# Redesigning a nanobody against a *Salmonella* transcriptional regulator

The target is a putative transcriptional regulator from *Salmonella enterica*, or possibly one domain of it. The binder is a nanobody, numbered sequentially along the chain shown.

Target sequence: MSEGFRNELEALAAPSREHRRLEAGVMKALLVQLCDGHYLSVAVMEILLGRKAQSIRQNYLKPMVDSKQLKLAFPNKPNSPKQGYTLS

Starting nanobody: EVQLVESGGGLVQPGGSLRLSCAASGFTFLAYSMAWFRQAPGKEREFVAESPLAILTKYGASVVGRFTMSRDDSKNTVYLQMNSLRAEDTAVYYCAARRARPFRGSPYYWGQGTLVTVSS

Computed backbone of the complex, before any changes:
């Protein structure tokens, strides 16, 4: 991941780090935009969003994959340590 | 296909208020930055507001403090609440959309526009 690309994602995700609570629709939009055009791991999302990976996975990623808003890099290995999420 | 349909334009007196709507379809709404522009007769198209996320809205200097943009993601719709209207706000108002990423790297899609006339 290039430094410029990383900086763009960090800037985009800043509201999640700066606010204790974001409305669920805002978080969903943020995740859609973070995952647009590439795959992101939940570990990277945890750093970018400043939120626990389990919370991101349970509250957003799983429902969004189930509704086909996001897709997995490795759909046949859901628990892969290399797993990533992208916009469908 | 991408469609942006503005509504809510009309005639209003100076000091009045008007709310514009833009219904969007044909793209993943949450992945797009939504915007308003305006064009007065004989003038270049002017930036009014843009919102890549509901909490990250930027406004043009001529409208800041008077206009408020909002998004209803459940209805794929954006709004422009225009208060304290002046004759200088008379223009065709355009809804626009571009992919939010890369930042400012995508061209806009444009609606057909809705006319706002501010006249005593």
């Amino acid at each position: 991941m290039s430094e410029g690309f990383r900086n763009e994602l960090e800037a985009l995700a800043a509201p999640s780090r700066e606010h204790r609570r974001l409305e669920a629709g805002v978080m969903k939009a943020l995740l859609v935009q973070l995952c647009d055009g590439h795959y992101l791991s939940v570990a990277v999302m945890e750093i970018l969003l400043g939120r626990k990976a389990q919370s991101i996975r349970q509250n957003y990623l799983k429902p969004m994959v189930d509704s086909k808003q996001l897709k997995l890099a490795f759909p046949n290995k859901p628990n892969s340590p290399k797993q990533g999420y992208t916009l469908s | 296909e991408v469609q942006l349909v503005e509504s809510g334009g009309g005639l209003v007196q100076p000091g009045g208020s008007l709310r514009l709507s833009c219904a969007a379809s044909g793209f993943t709404f949450l992945a797009y930055s939504m915007a308003w522009f305006r064009q007065a007769p004989g003038k270049e198209r002017e930036f009014v507001a843009e919102s890549p996320l509901a909490i990250l809205t930027k406004y043009g200097a001529s409208v800041v403090g008077r206009f408020t943009m909002s998004r209803d993601d459940s209805k794929n719709t954006v709004y422009l609440q225009m208060n304290s209207l002046r004759a200088e706000d008379t223009a065709v108002y355009y809804c626009a959309a571009r992919r939010a990423r890369p930042f400012r790297g995508s061209p806009y899609y444009w609606g057909q526009g809705t006319l706002v006339t501010v006249s005593s």

Every structure and binding effect described here is computed by a model, not measured, and should not be taken as an experimental finding.

## CDR1 and CDR2 beside Gln33

What happens when Ala31Asn in CDR1 is combined with Pro52Leu in CDR2?

Result: the mutant ranks far worse than the starting design, which stays the best design so far. In the start, the binder's Ala31 only grazes the target's Val32, Gln33, Asp36 and Leu87, while the backbone of Pro52 hydrogen-bonds to the target's Gln33. With both substitutions, the model finds no placement it trusts. Asn is larger than Ala and may crowd its surroundings, but the pair does not show which substitution matters more.

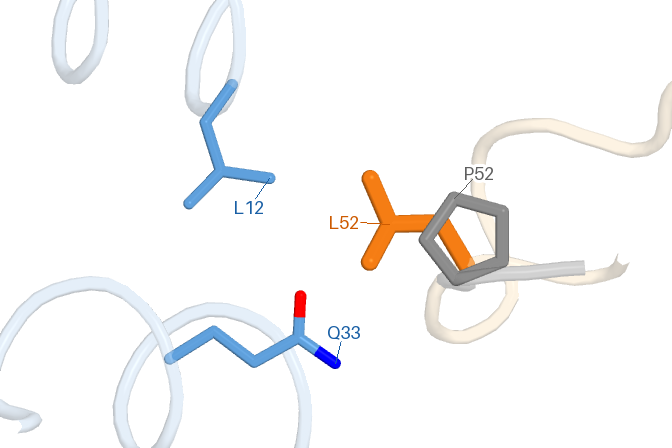
Close-up of Pro52Leu laid onto the earlier design's pose, with the old side chain in gray, the new one in orange and the target's Leu12 and Gln33 in blue. Here and below, any dashes link polar atoms that lie close in one sampled model; a bond that most other predictions lack is treated as absent in the text.

## The CDR3 tip near Glu8

Can the tip of CDR3 take Pro102Phe + Phe103Lys, which moves the aromatic ring one position along and adds a positive charge?

Result: this mutant is computed to be favorable by a large margin and becomes the best design so far. The contacts do not explain why. Pro102 had only a glancing contact with the target's Glu8, and the backbone of Phe103 had a hydrogen bond to it; neither new residue makes a steady contact. Nearby, the binder's Arg101 now packs against the target's Asp36 but loses its hydrogen bond to the backbone of Gln33, and Leu56 no longer packs on Pro15. Lys103 could be drawn to the acidic Glu8 by charge, but that is only an inference, and the two substitutions are not separated.

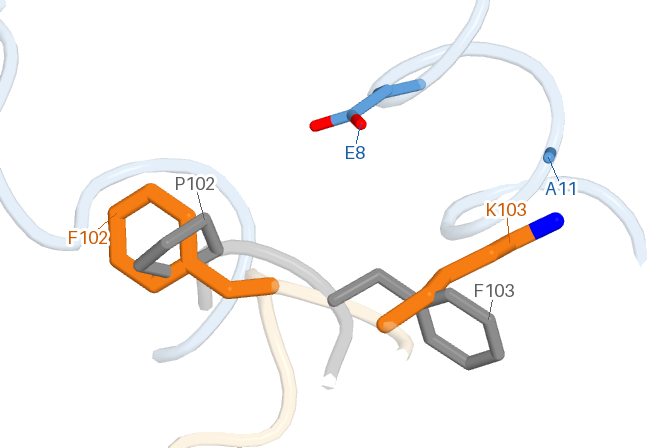
Close-up of Pro102Phe and Phe103Lys with the target's Glu8 and Ala11.

## Ile55 and the CDR3 arginines

How does the design respond to Ile55Met in CDR2 together with Arg99Phe in CDR3?

Result: it ranks far worse, so neither substitution is kept. Before the change, the binder's Ile55 packs on the target's Val26, and Arg99 forms a salt bridge with Asp36. Afterwards, the predicted complex is too uncertain to assign contacts. Phe has no charge to offer Asp36, a plausible part of the loss, though Met55 may contribute too.

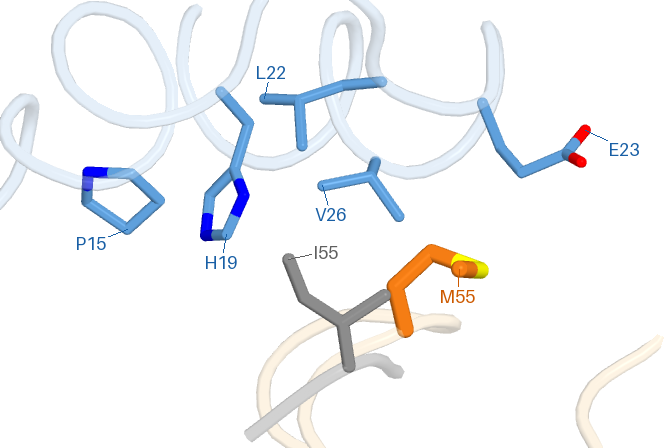
Close-up of Ile55Met with the target's Pro15, His19, Leu22, Glu23 and Val26.

What if Ile55 becomes the slightly smaller Val while the neighboring CDR3 arginine is replaced, as Ile55Val + Arg101Leu?

Result: the mutant is computed to be strongly unfavorable, and the previous best stands. Here the pose can be read. Val55 still packs on the target's Val26. Arg101 had packed on Phe5, Leu9, Leu12 and Asp36, with hydrogen bonds to the backbone of Asp36 and to His38; Leu101 packs on Glu8, Leu9 and Leu12 but makes no hydrogen bonds. Phe102 gains packing on Phe5 and Glu8, and Arg99 gains a hydrogen bond to the backbone of Asp36, yet these do not rescue the ranking. The lost polar contacts of Arg101 are the likelier cause, though the pair leaves some doubt.

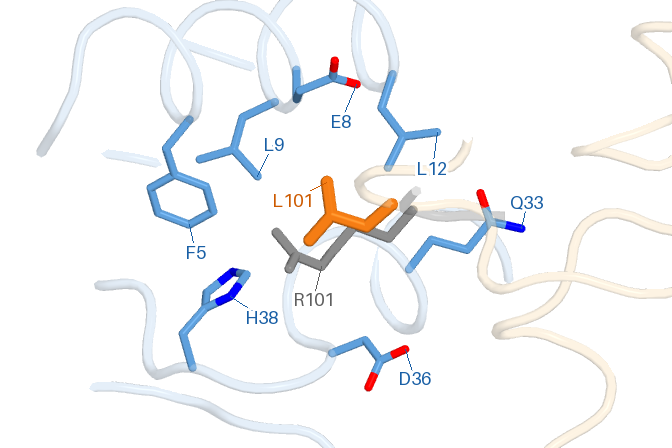
Close-up of Arg101Leu with the target's Phe5, Glu8, Leu9, Leu12, Gln33, Asp36 and His38.

## Leu30 and Leu53 on the hydrophobic face

Would Leu30Ile in CDR1 and Leu53Thr in CDR2 be tolerated together?

Result: no, the pair ranks far worse and is dropped. The binder's Leu30 packs on the target's Lys28, Ala29 and Val32, and its backbone hydrogen-bonds to Gln33. The binder's Leu53 packs on the target's Ala29 and Leu30. None of this can be assigned with confidence in the mutant. Thr is smaller and more polar than Leu, which suits a greasy surface poorly; the part played by the milder Leu30Ile is unclear.

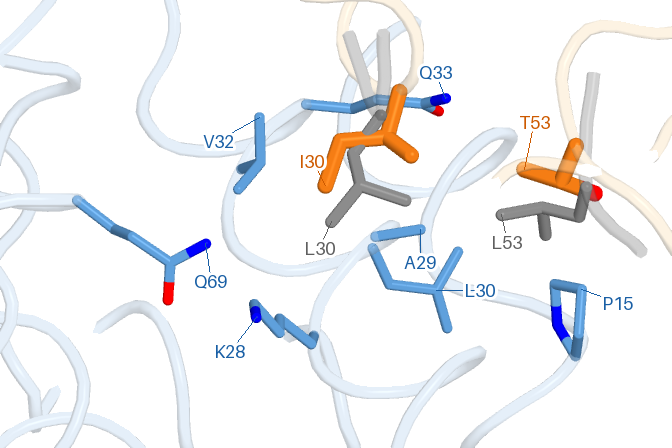
Close-up of Leu30Ile and Leu53Thr with the target's Pro15, Lys28, Ala29, Leu30, Val32, Gln33 and Gln69.

Does Ile55Met fare differently when its partner is the smaller, non-aromatic Arg99Leu?

Result: this mutant also ranks far worse, leaving the best design so far unchanged. The modelled complex again loses its certainty, and with it Ile55's packing on the target's Val26 and Arg99's salt bridge with Asp36. Leu, like Phe, cannot pair with an acidic residue, so the missing charge is a reasonable suspect. Met55 is present both times, however, and cannot be cleared.

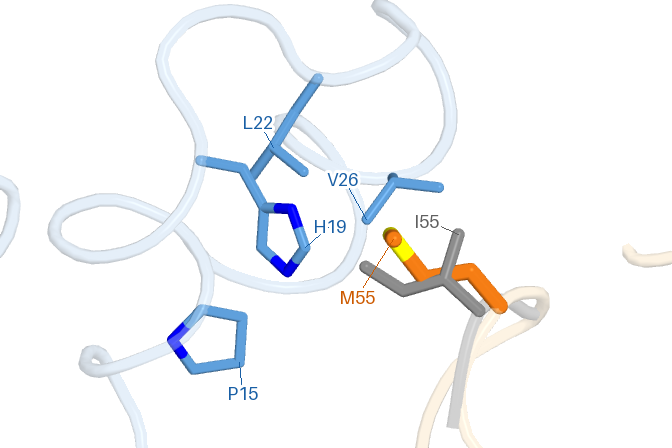
Close-up of Ile55Met with the target's Pro15, His19, Leu22 and Val26.

What if both leucines are cut back hard, with Leu30Gly + Leu53Ser?

Result: the change is computed to be unfavorable by a wide margin and is not carried forward. Leu30's packing on the target's Lys28, Ala29 and Val32, and Leu53's on Ala29 and Leu30, give way to a pose the model cannot pin down. Gly has no side chain to bury and Ser has a small polar one, so a loss of hydrophobic contact is the simplest inference for the pair.

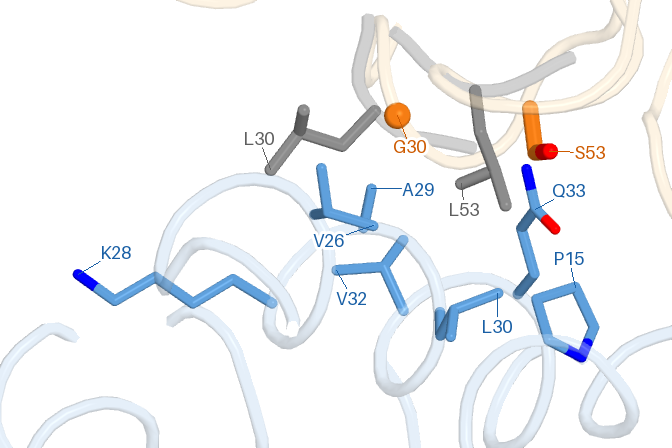
Close-up of Leu30Gly and Leu53Ser with the target's Pro15, Val26, Lys28, Ala29, Leu30, Val32 and Gln33.

## The hydrophobic face together with CDR3

Can CDR2 hold a larger aromatic ring while a CDR3 charge is reversed, as in Leu53Phe + Arg101Asp?

Result: the mutant falls far behind the best design so far, which is retained. Leu53's packing on the target's Ala29 and Leu30 is no longer confidently placed, nor are Arg101's packing and hydrogen bonds around Asp36 and His38. Asp101 would bring a negative charge toward the target's own Asp36, where repulsion is likely. Phe53 may also be too bulky, but the pair cannot tell.

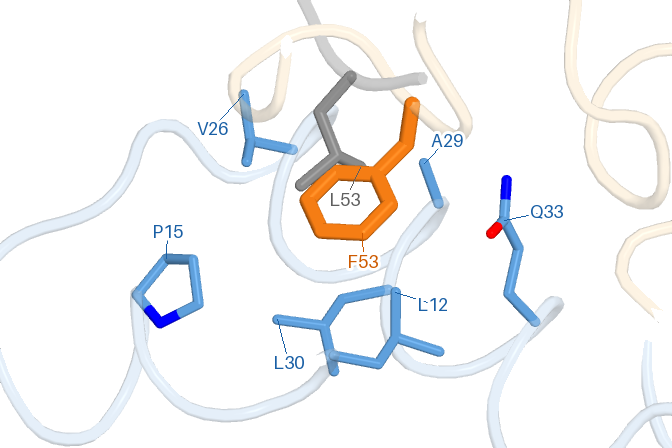
Close-up of Leu53Phe with the target's Leu12, Pro15, Val26, Ala29, Leu30 and Gln33.

What does Leu30Phe in CDR1 do alongside Lys103Asn in CDR3?

Result: it ranks far worse, and both substitutions are set aside. Leu30 had its packing on the target's Lys28, Ala29 and Val32 and its backbone hydrogen bond to Gln33, whereas Lys103 had no steady contact to lose. The mutant has no reliable pose. The larger Phe ring may not fit where Leu did, but the loss of Lys103's charge could also matter.

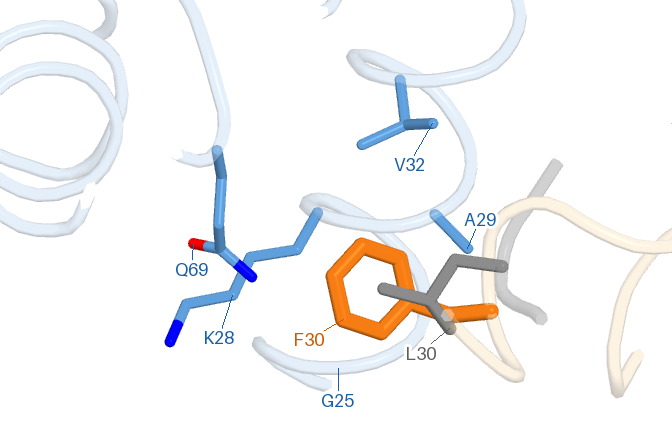
Close-up of Leu30Phe with the target's Gly25, Lys28, Ala29, Val32 and Gln69.

## Positions 52 and 31 revisited

What does a long, charged side chain do at CDR2 position 52, with Pro52Arg alone?

Result: the mutant ranks better and becomes the best design so far. The backbone hydrogen bond from position 52 to the target's Gln33 remains. The Arg side chain adds a hydrogen bond to Gln33, another to the backbone of Leu12, and packing on both residues. Its length and polarity plausibly suit this spot, and since nothing else changed, the predicted gain belongs to this substitution.

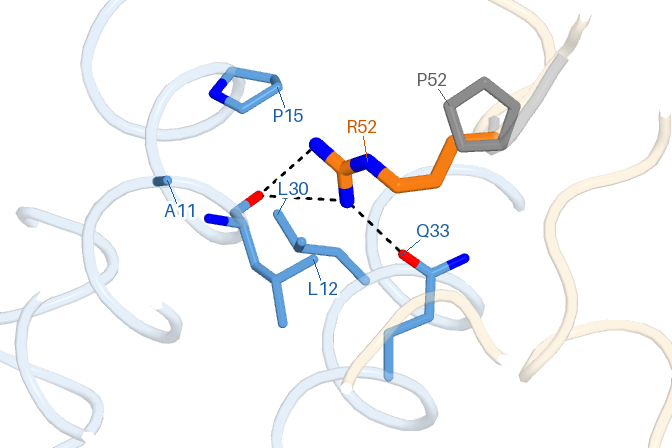
Close-up of Pro52Arg with the target's Ala11, Leu12, Pro15, Leu30 and Gln33.

Could Ala31Leu, on its own, make more of CDR1's light contact?

Result: it is computed to be unfavorable, so Ala31 stays. Leu31 does pack on the target's Val32, Asp36 and Leu87, where Ala31 barely reached. More contact does not bring a better ranking here; the extra bulk may cost more than it returns.

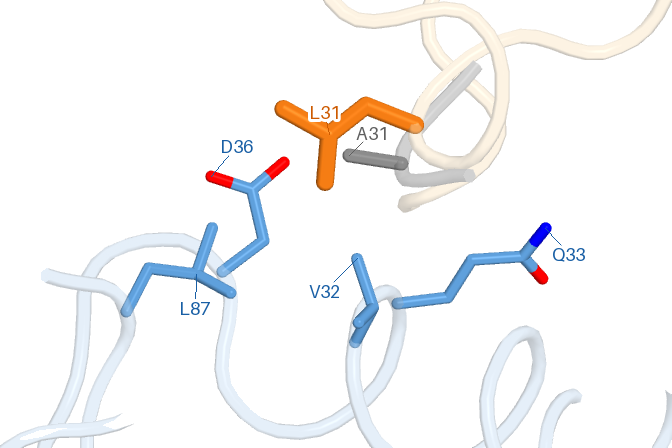
Close-up of Ala31Leu with the target's Val32, Gln33, Asp36 and Leu87.

## Ala100, Ala31 and Ile55

Does CDR3 accept Ala100Pro between its two arginines?

Result: the mutant ranks worse and is not adopted. Pro100 keeps Ala100's packing on the target's Gln33 and adds Leu12. Next door, though, Arg101 loses its salt bridge with Glu8 and its packing on Phe5 and Asp36. Losing that charge pairing probably outweighs the small gain.

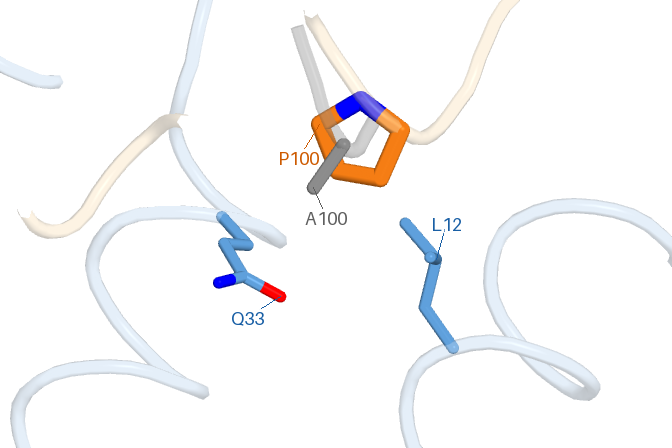
Close-up of Ala100Pro with the target's Leu12 and Gln33.

What about Ala31Lys in CDR1 with Ile55Leu in CDR2?

Result: the pair ranks far worse, and the best design so far is kept. Ala31's light touch and Ile55's packing on the target's Val26 both dissolve into an uncertain pose. Lys, like Asn and Leu before it, is much larger than Ala, so crowding at position 31 is a fair inference. Leu55 may share the blame.

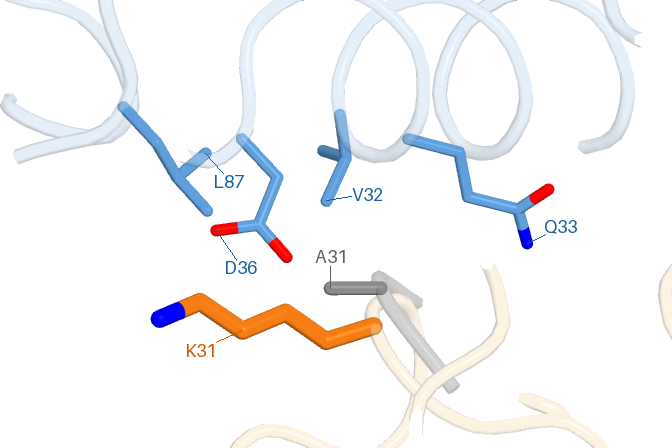
Close-up of Ala31Lys with the target's Val32, Gln33, Asp36 and Leu87.

## Arg52 and Arg99

How much does the design depend on Arg52, tested by Arg52Leu alone?

Result: heavily, according to the model, for the mutant ranks far worse and Arg52 stays. Leu52 merely brushes the target's Leu12 and Gln33. All the hydrogen bonds from position 52 are gone, and Ile55 also loses its packing on Val26. A nonpolar side chain cannot replace Arg's polar contacts, which fits the size of the drop.

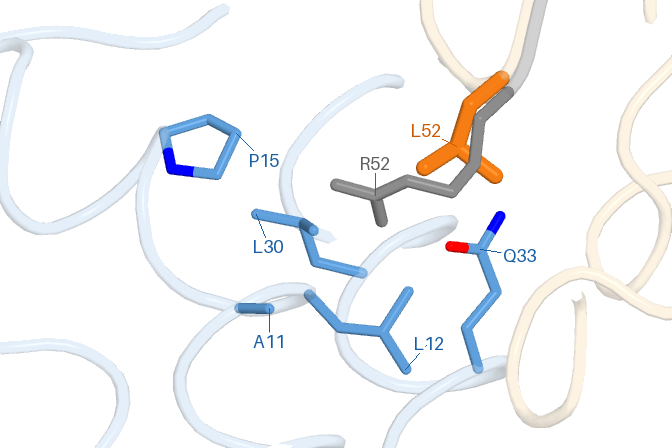
Close-up of Arg52Leu with the target's Ala11, Leu12, Pro15, Leu30 and Gln33.

Can a neutral polar residue do Arg99's job, as Arg99Asn?

Result: not fully; the mutant ranks worse and is passed over. Asn99 still hydrogen-bonds to the target's Asp36, but the salt bridge is gone. Arg101 shifts as well, gaining packing on Gln33 and losing it on Asp36. The missing positive charge is the likely reason.

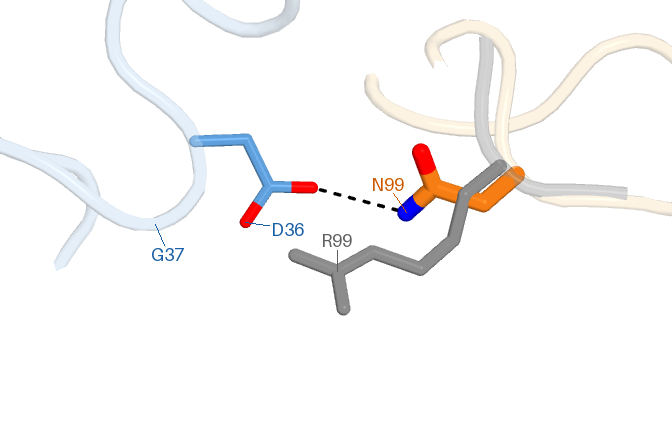
Close-up of Arg99Asn with the target's Asp36 and Gly37.

## Position 53 and the end of CDR3

What follows from Leu53Ile in CDR2 with Pro107Tyr late in CDR3?

Result: the mutant ranks better and becomes the best design so far. The contacts do not account for this. Leu53 packed on the target's Pro15, Val26, Ala29 and Leu30; Ile53 keeps only Pro15 and Leu30. Arg101 loses its hydrogen bond to His38, and position 107 has no steady contact before or after. Ile does at least keep position 53 hydrophobic, but the credit cannot be divided between the two substitutions.

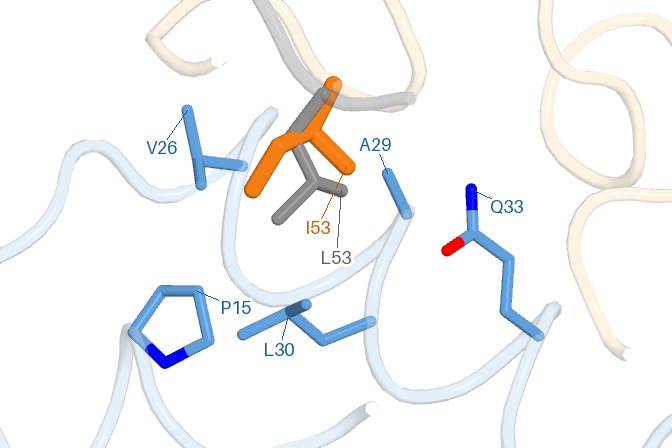
Close-up of Leu53Ile with the target's Pro15, Val26, Ala29, Leu30 and Gln33.

This last mutant is the best design overall. It carries Pro52Arg, Leu53Ile, Pro102Phe, Phe103Lys and Pro107Tyr, ranks far better than the start, and has a confidently predicted interface.

Final nanobody: EVQLVESGGGLVQPGGSLRLSCAASGFTFLAYSMAWFRQAPGKEREFVAESRIAILTKYGASVVGRFTMSRDDSKNTVYLQMNSLRAEDTAVYYCAARRARFKRGSYYYWGQGTLVTVSS

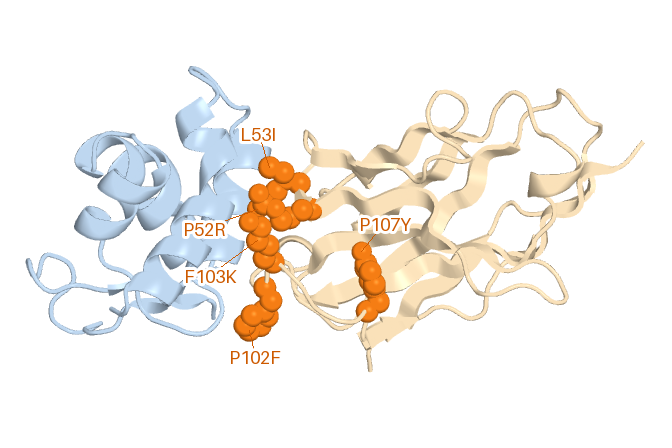
The whole final complex, with the target in pale blue, the binder in pale orange and the side chains that differ from the start as orange spheres.

## What this target wants from a binder

The predictions favor a binder that covers a hydrophobic patch and also answers the polar and acidic residues beside it.

On the patch, the binder's Leu30 meets the target's Lys28, Ala29 and Val32, and position 53 meets Pro15 and Leu30. Leu is the safest choice at position 30: Ile, Gly and Phe all fell far behind, though always with a partner. Position 53 appears to want a mid-sized hydrophobic residue, Leu or Ile, rather than Thr, Ser or Phe, again judged only from pairs. Ile55 packs on Val26 and is best left alone, although no replacement there was tested by itself.

Position 52 gives the clearest lesson. Arg reaches the target's Leu12 and Gln33, and it outranks both Pro and Leu in single substitutions.

In CDR3, position 99 needs a positive charge facing Asp36; even Asn, which keeps a hydrogen bond, ranks worse. Arg101 serves Glu8 and the area around Asp36, and replacing it with Leu or Asp went badly in pairs. Ala100 should stay small, since Pro there disturbs Arg101's contacts. Phe102 with Lys103 is favored as a pair, for reasons the contacts leave open, and the same uncertainty applies to Tyr107.

What to avoid is bulk at position 31, where Asn, Leu and Lys all lost to Ala, and the loss of positive charge opposite the target's acidic residues.